User: The target is a bacterial addiction module toxin.

Target sequence: MYQVILEEPVQRQIRKLDPFVQKRLFRALVKLEKNPRAAGTKKLRGINDLYRLRVGDFRVLYQIEDDKLFVLVVALGHRRDIYRF

Starting binder: DEEKFRRSKDGRVLMRFFREVAVNPELRRAFLAAVERLFGPEKAREVASASPEDQGRRAGRLFLEAAADPRSGKSLPQLAFALLKAVMDAQQ

Computed backbone of the complex, before any changes:
Amino acid sequence: MYQVILEEPVQRQIRKLDPFVQKRLFRALVKLEKNPRAAGTKKLRGINDLYRLRVGDFRVLYQIEDDKLFVLVVALGHRRDIYRF
Amino acid sequence: DEEKFRRSKDGRVLMRFFREVAVNPELRRAFLAAVERLFGPEKAREVASASPEDQGRRAGRLFLEAAADPRSGKSLPQLAFALLKAVMDAQQ
């Protein structure tokens, strides 16, 4: 099984969400422990180890490190988070 | 903190992504489209004018400027998410 790793900035982001959404996100992350390449995930083309998981209106970007059996959650955001700077 | 982010696992993933942009033309096209979406065509042209191996550093500077701008209100992790999402959207 893989270990899902959430660094503090991502954890803070999750803690600010509605408790119902938090539960859905954590259930989805638990599924990545068993199979980080299951149906419903999508790979970023050109980078073999970056993936996206869809959880309702949220997207989880993560890296798979097969050597260490790690899933590093890189970023989390809403599908409508479009930023113009 | 910029230095703390660069040393974090999330920051290192982003740095490696920029390195891949330098050697993969298809990924680089999606990356430049994402920069244009996030920062506008003028900033995208400035990044595109650099050599492929420098384009990541140029984009990184835009991120640091945006994170420092009080009008932006975005942290570096939020900007990293926005970039990677925009790249994936451009590949669709």

All structures and binding outcomes discussed here are computed predictions, and none comes from an experiment.

What does the binder mutation F81H do?

Model: It is predicted to diminish binding. F81, in binder helix 6, rests against target R59, L61, A75, L76 and G77. Histidine is smaller and more polar, so it may cover this largely nonpolar patch less well here. The candidate cannot be placed reliably on the target, and the starting binder remains the baseline.

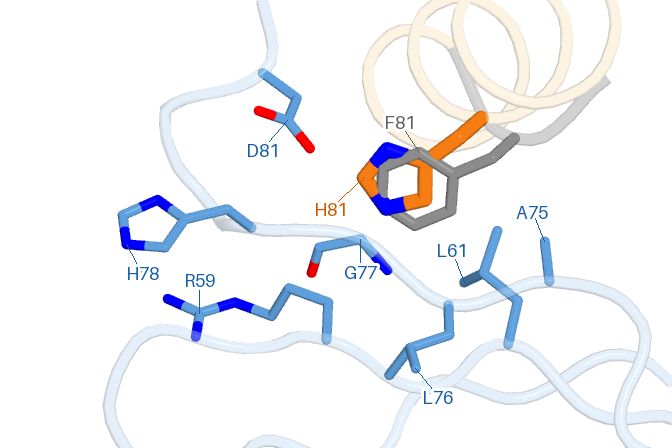
F81H overlaid on the earlier pose near target R59, L61 and A75 to G77, with the old side chain gray, the new one orange and target residues blue. Only one of the repeated predictions is pictured each time, with dashes for its possible hydrogen bonds; the description keeps to bonds found in a majority of the models.

User: What about M88I, further along that helix?

Model: Predicted affinity is lower. Binder M88 lies against target L44 and R52. Isoleucine is also hydrophobic, but it branches near the backbone and may lack the flexible reach needed here. There is no dependable bound model to confirm this.

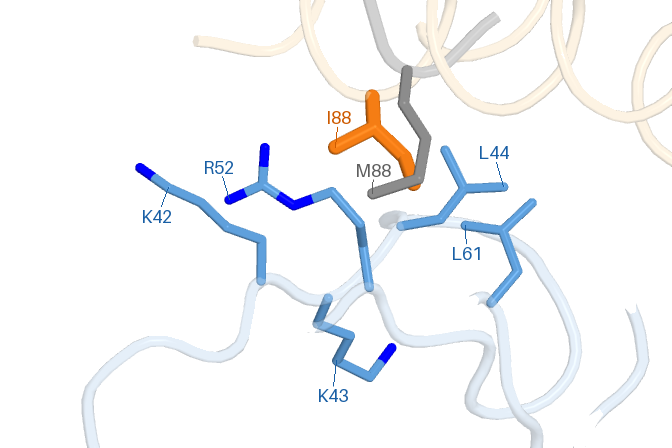
M88I beside target K42, L44, R52 and L61.

User: And A82Y?

Model: The modelled interface deteriorates. The small A82, also in binder helix 6, touches target Y83. A tyrosine ring may be too bulky for that space, though its position is uncertain.

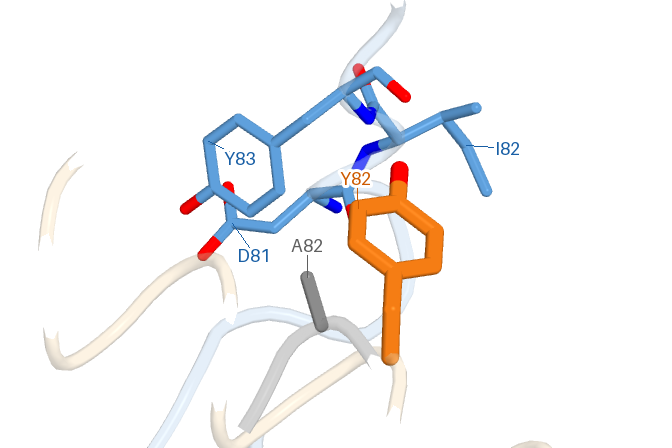
A82Y overlaid on the earlier pose, with target D81, I82 and Y83.

User: How does Q92W fare at the binder's C-terminus?

Model: It is predicted to be deleterious. Binder Q92 hydrogen-bonds to target K42, and tryptophan has no side-chain oxygen to accept such a bond. That is a plausible cost, although no clear binding arrangement emerges.

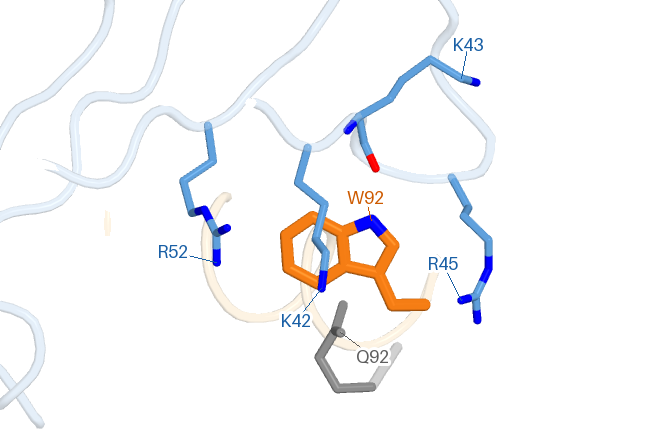
Q92W overlaid on the earlier pose, with target K42, K43, R45 and R52.

User: What happens with A66L/L84K?

Model: The pair is predicted to diminish binding. Binder A66, in helix 5, touches target F85, while L84, in helix 6, meets target L61. Leucine could crowd the first site, and lysine brings charge to a hydrophobic contact at the second. The new contacts are unresolved, and either mutation could be responsible.

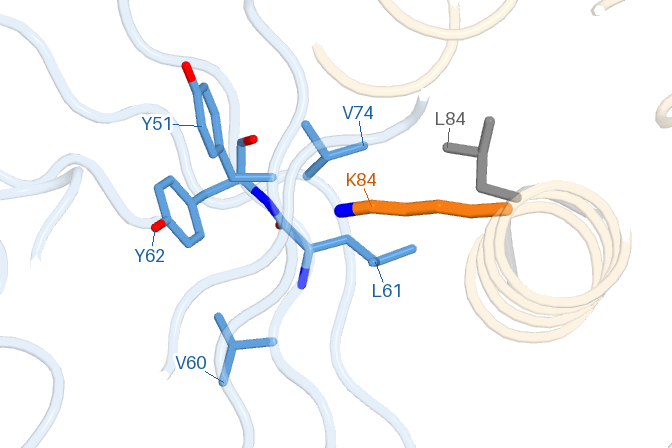
L84K overlaid on the earlier pose, near target Y51, L61 and V74.

User: And F17K/Q92E?

Model: This candidate has lower predicted affinity. Binder F17, in helix 2, covers target I47, a poor partner for a charged lysine. Glutamate at binder position 92 could in principle pair with target K42, but the complex is too uncertain to show that, and the two effects cannot be separated.

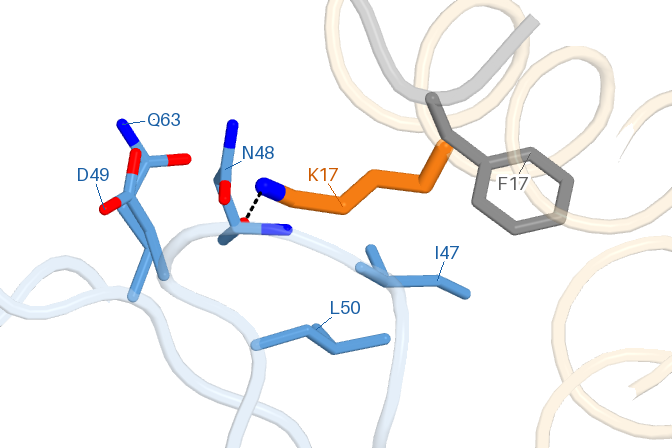
F17K near target I47, D49, L50 and Q63.

User: What does F17L/S49G do?

Model: It is predicted to be neutral. Binder L17 keeps the contact with target I47, suggesting that an aliphatic side chain can serve there. Binder position 49, in helix 4, makes no lasting contact either way. Elsewhere, binder D89 gains a salt bridge to target R52, while the K9 backbone loses its hydrogen bond to target E7. Neither mutation is kept.

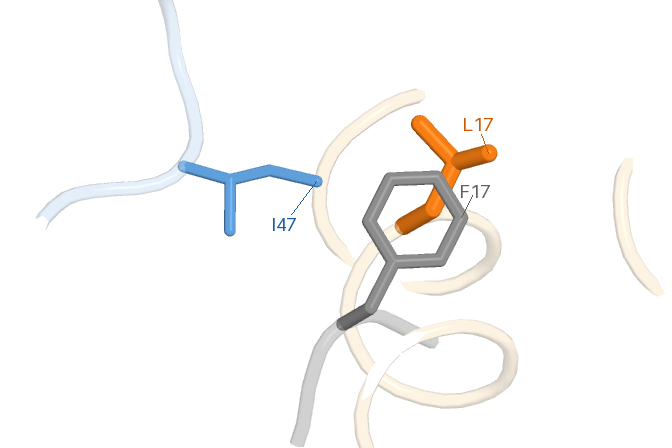
F17L beside target I47.

User: What about N24G, in a binder loop?

Model: The modelled interface deteriorates. N24 only grazes target G46, and the candidate has no trustworthy placement, so contacts do not explain the result. Glycine might make the loop too flexible.

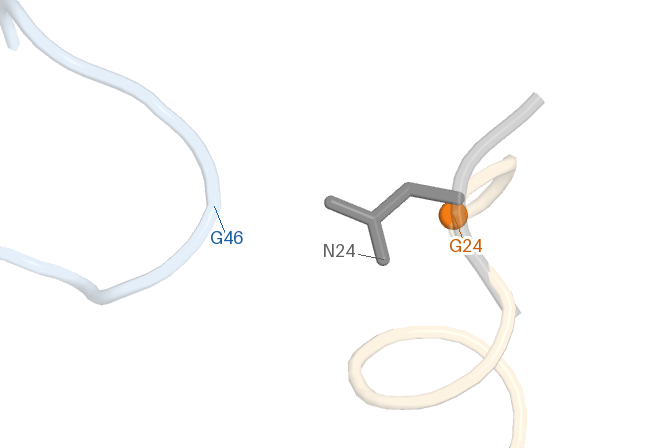
N24G overlaid on the earlier pose, near target G46.

User: How does K85R fare?

Model: Predicted affinity is lower. Binder K85, in helix 6, lies along target R79 and hydrogen-bonds to its backbone. Arginine keeps the positive charge, but its broader tip may fit poorly in this arginine-rich region. Where it would settle is unclear.

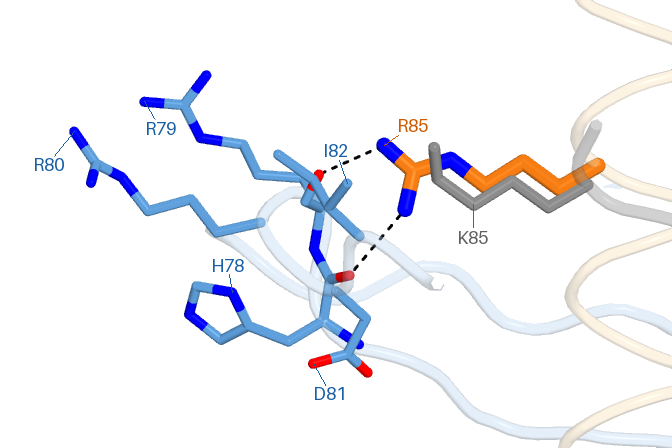
K85R beside target H78, R79, R80, D81 and I82.

User: And R37K/F39Y, in helix 3?

Model: Together they are predicted to be deleterious. Binder R37 only brushes target I82, Y83 and R84, while F39 rests on target F85. An added hydroxyl could disturb that nonpolar contact, but the bound arrangement is uncertain and this candidate isolates neither mutation.

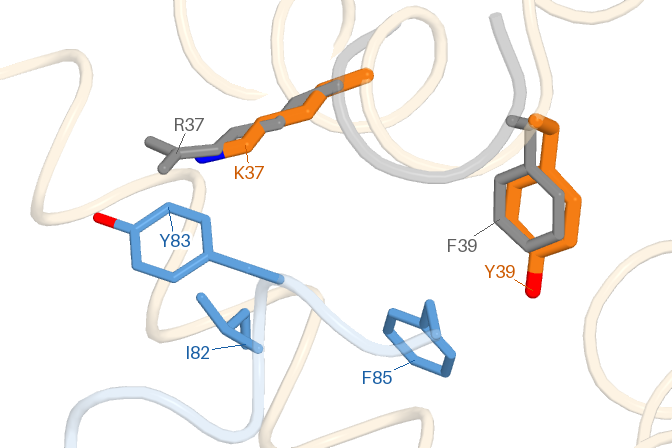
R37K/F39Y with target I82, Y83 and F85.

User: What does D10L do?

Model: It is predicted to boost binding greatly. Binder D10, in helix 2, sits against target V74 with its negative charge close to that of target E7. Leucine contacts target A75 instead. The likely benefit is relief of repulsion, along with a nonpolar side chain that suits this hydrophobic strand. Binder K9 also gains contact with target V74, and binder F17 with target L44, although the K9 backbone bond to target E7 is lost. D10L becomes the baseline.

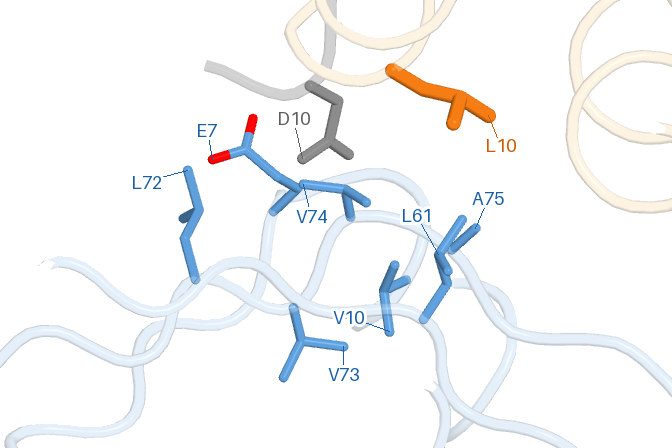
D10L with target E7, L72, V74 and A75.

User: What does F81H do on this baseline?

Model: The modelled interface deteriorates sharply. Binder F81 contacts target R59, L61, L76 and G77, whereas H81 lies against target P9 and A75 and hydrogen-bonds to Q13 and the L76 backbone. The binder shifts, and its L10 leaves target A75 for E7. The new hydrogen bonds apparently cannot make up for the displaced hydrophobic contacts.

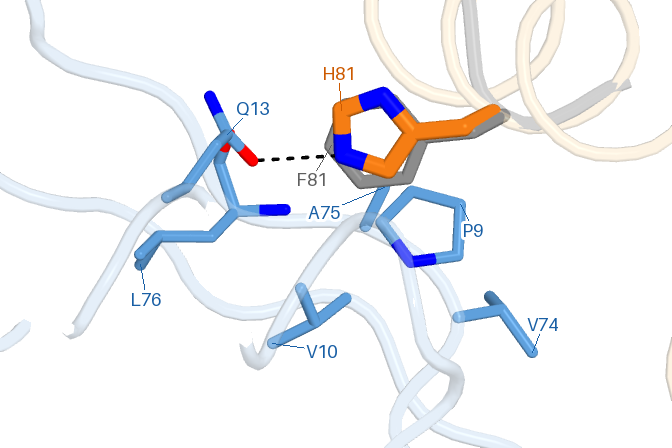
F81H with the old binder overlaid on the new pose, near target P9, Q13, A75 and L76.

User: And K9P/F81H?

Model: Predicted affinity is far lower. Binder K9, in helix 2, spans target E7, L72 and V74, while proline reaches only E7 and could also disturb the helix. Binder H81 stays by target L61, A75, L76 and G77, but lacks the phenylalanine's contact with R59. F81H alone already carries a large predicted cost, so proline's share is unclear.

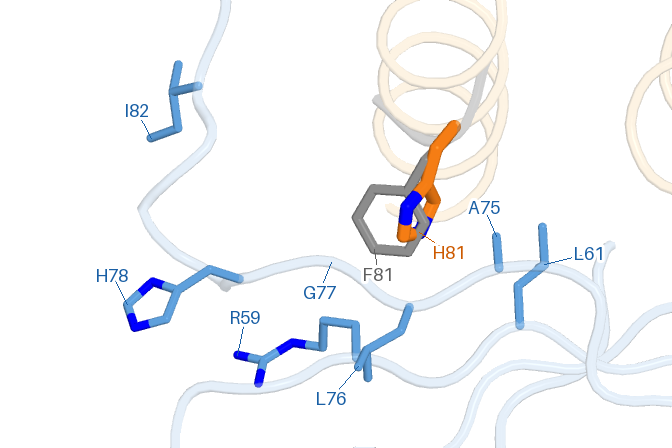
F81H among target R59, L61, A75, L76 and G77.

User: And F81H/K85S?

Model: The modelled interface improves greatly. Binder H81 retains the phenylalanine's contacts, adds target A75, and hydrogen-bonds to the backbones of target R59 and G77. Binder K85 lies against target R59 and R79 in the baseline; S85 gives up those contacts and bonds through its own backbone to target R52. Binder K74 and A82 also gain contact with target D81.

Since F81H alone is predicted to be strongly deleterious, K85S makes the difference in this setting. Removing a long, positive side chain from among arginines may let histidine settle where its polar atoms find partners. K85S is not tried alone, so whether histidine outperforms phenylalanine beside it is unknown. The baseline is now D10L/F81H/K85S.

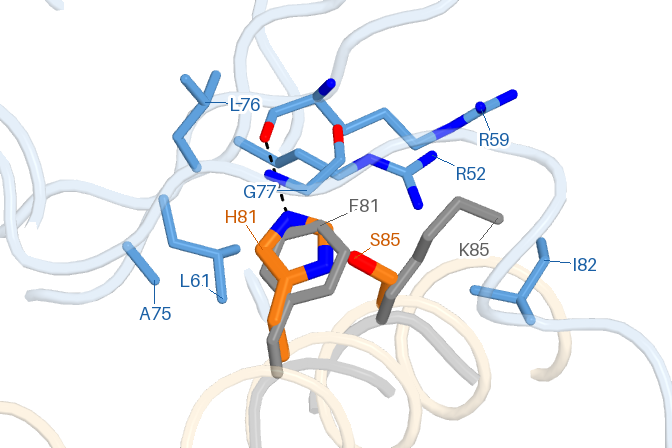
F81H/K85S with target R52, R59, L61 and A75 to G77.

User: What happens with S85W/Q91E?

Model: The pair is predicted to diminish binding. Binder W85 spreads over target R52, L53, R59, L61 and I82, but the serine's backbone bond is lost, as is the bond from binder H81 to target G77. E91, near the end of helix 6, keeps the glutamine's interactions with target R45. Tryptophan may unsettle the nearby histidine despite touching more surface, although a cost from Q91E cannot be excluded.

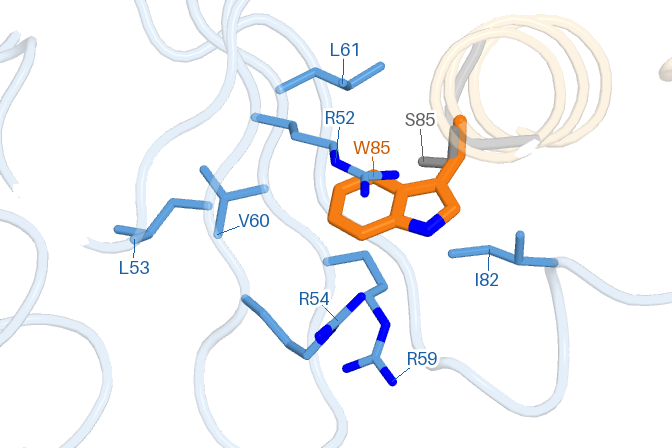
S85W among target R52, L53, R59, L61 and I82.

User: How about K9W/F17W?

Model: Predicted affinity is much lower. Binder W9 still touches target E7, L72 and V74, but hydrogen-bonds to E7 in place of Q63. Binder W17 retains target L44 and I47, while binder E20 loses I47 and A82 loses target D81. The large rings may alter how helix 2 sits, though these modest changes do not fully explain so large a drop.

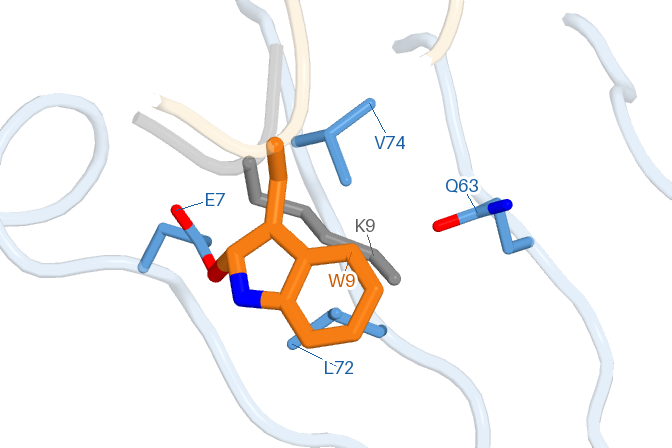
K9W with target E7, Q63, L72 and V74.

User: What does R37K do by itself?

Model: Predicted binding is essentially unchanged. In this baseline, binder R37 hydrogen-bonds to the backbone of target I82, whereas lysine only skims I82 and R84, so that bond seems dispensable. This also hints that F39Y is the costly half of R37K/F39Y, although the baselines differ. R37 stays.

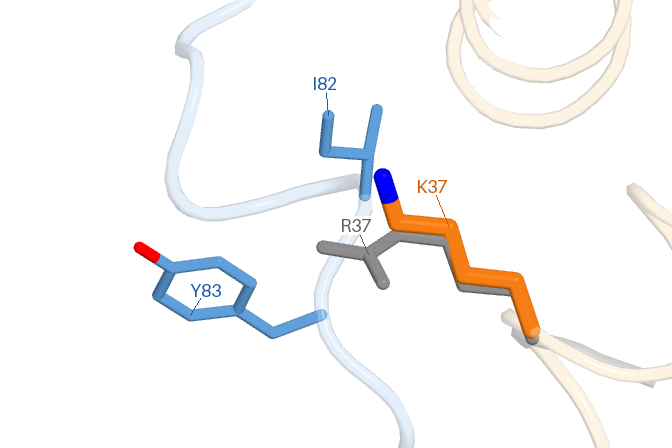
R37K near target I82 and Y83.

User: And D89N, in helix 6?

Model: It is predicted to be strongly deleterious. Binder D89 forms a salt bridge with target R52. Asparagine, similar in size but uncharged, instead hydrogen-bonds to the backbone of target H78. The binder shifts, and its distant K9 loses contact with target E7 and V74. The charge pair therefore appears to help hold the whole binder in register.

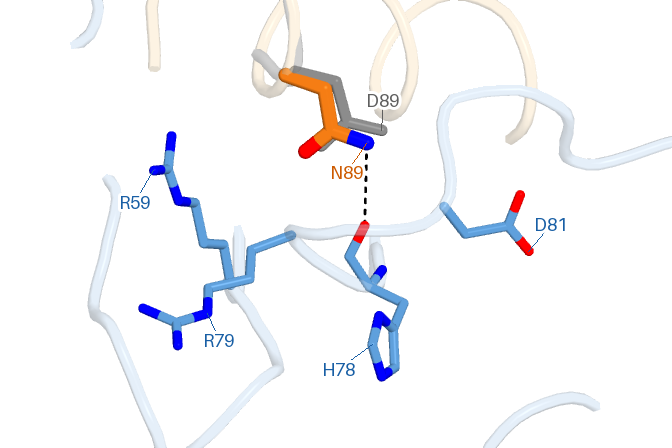
D89N with the old binder overlaid on the new pose, near target R59, H78, R79 and D81.

User: What about L27Q/Q91E?

Model: The modelled interface deteriorates markedly. Binder L27, in helix 3, sits at the fringe of target L44, R45 and I47, and glutamine adds a hydrogen bond to the R45 backbone. Binder E91 stays against target R45 but loses the bond made by its own backbone, and binder A82 loses target I82. Replacing leucine might also loosen the binder's fold. Both candidates containing Q91E have lower predicted affinity, but neither isolates it.

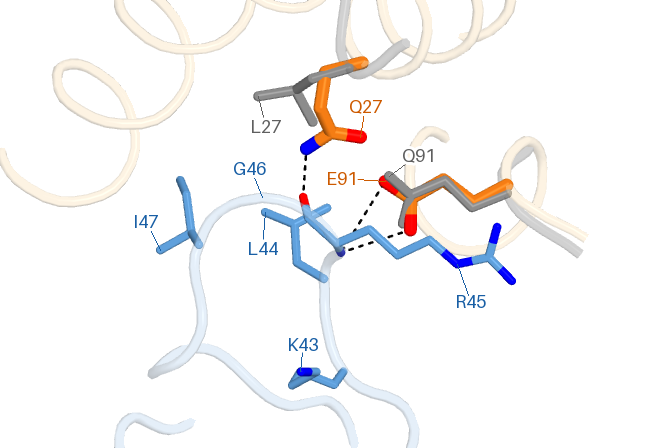
L27Q/Q91E with target K43, L44, R45, G46 and I47.

User: Which design is best overall, and what does this target want from a binder?

Model: The best is D10L/F81H/K85S, with far higher predicted affinity than the start and a confidently modelled interface.

Final binder: DEEKFRRSKLGRVLMRFFREVAVNPELRRAFLAAVERLFGPEKAREVASASPEDQGRRAGRLFLEAAADPRSGKSLPQLAHALLSAVMDAQQ

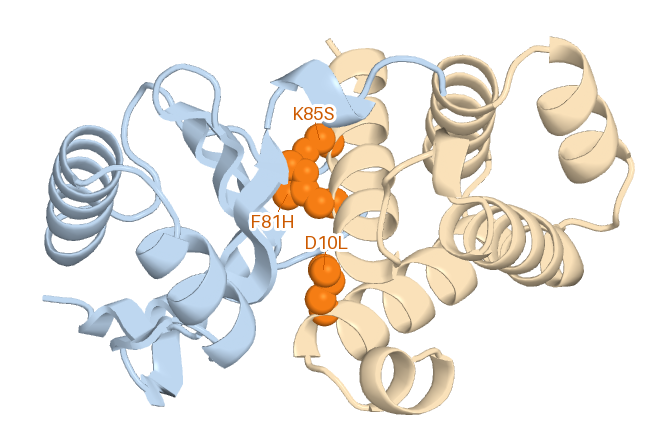
The whole final complex, with the target pale blue, the binder pale orange and the side chains changed by D10L/F81H/K85S as orange spheres.

The predictions favor an interface carried by binder helices 2 and 6. In helix 2, they favor a nonpolar residue at position 10 beside target A75, avoiding negative charge near target E7. Binder position 17 suits phenylalanine, and probably leucine, against target I47, while binder K9 reaches across target L72 and V74.

In helix 6, they favor histidine at 81 when paired with the small serine at 85, and a negative charge at 89 facing target R52. Binder L84 and the flexible M88 cover the hydrophobic surface around target L50 and L61, position 82 is best left small, and Q91 hydrogen-bonds to target R45. To one side, binder L38, F39 and L79 supply nonpolar contacts for target F85.

The predictions disfavor H81 alongside K85, asparagine at 89, isoleucine at 88, arginine at 85, glycine at 24, and large aromatics at 82 or 92. More tentatively, because the evidence comes from paired mutations, they disfavor lysine at the hydrophobic positions 17 and 84, and tryptophan at 9, 17 or 85.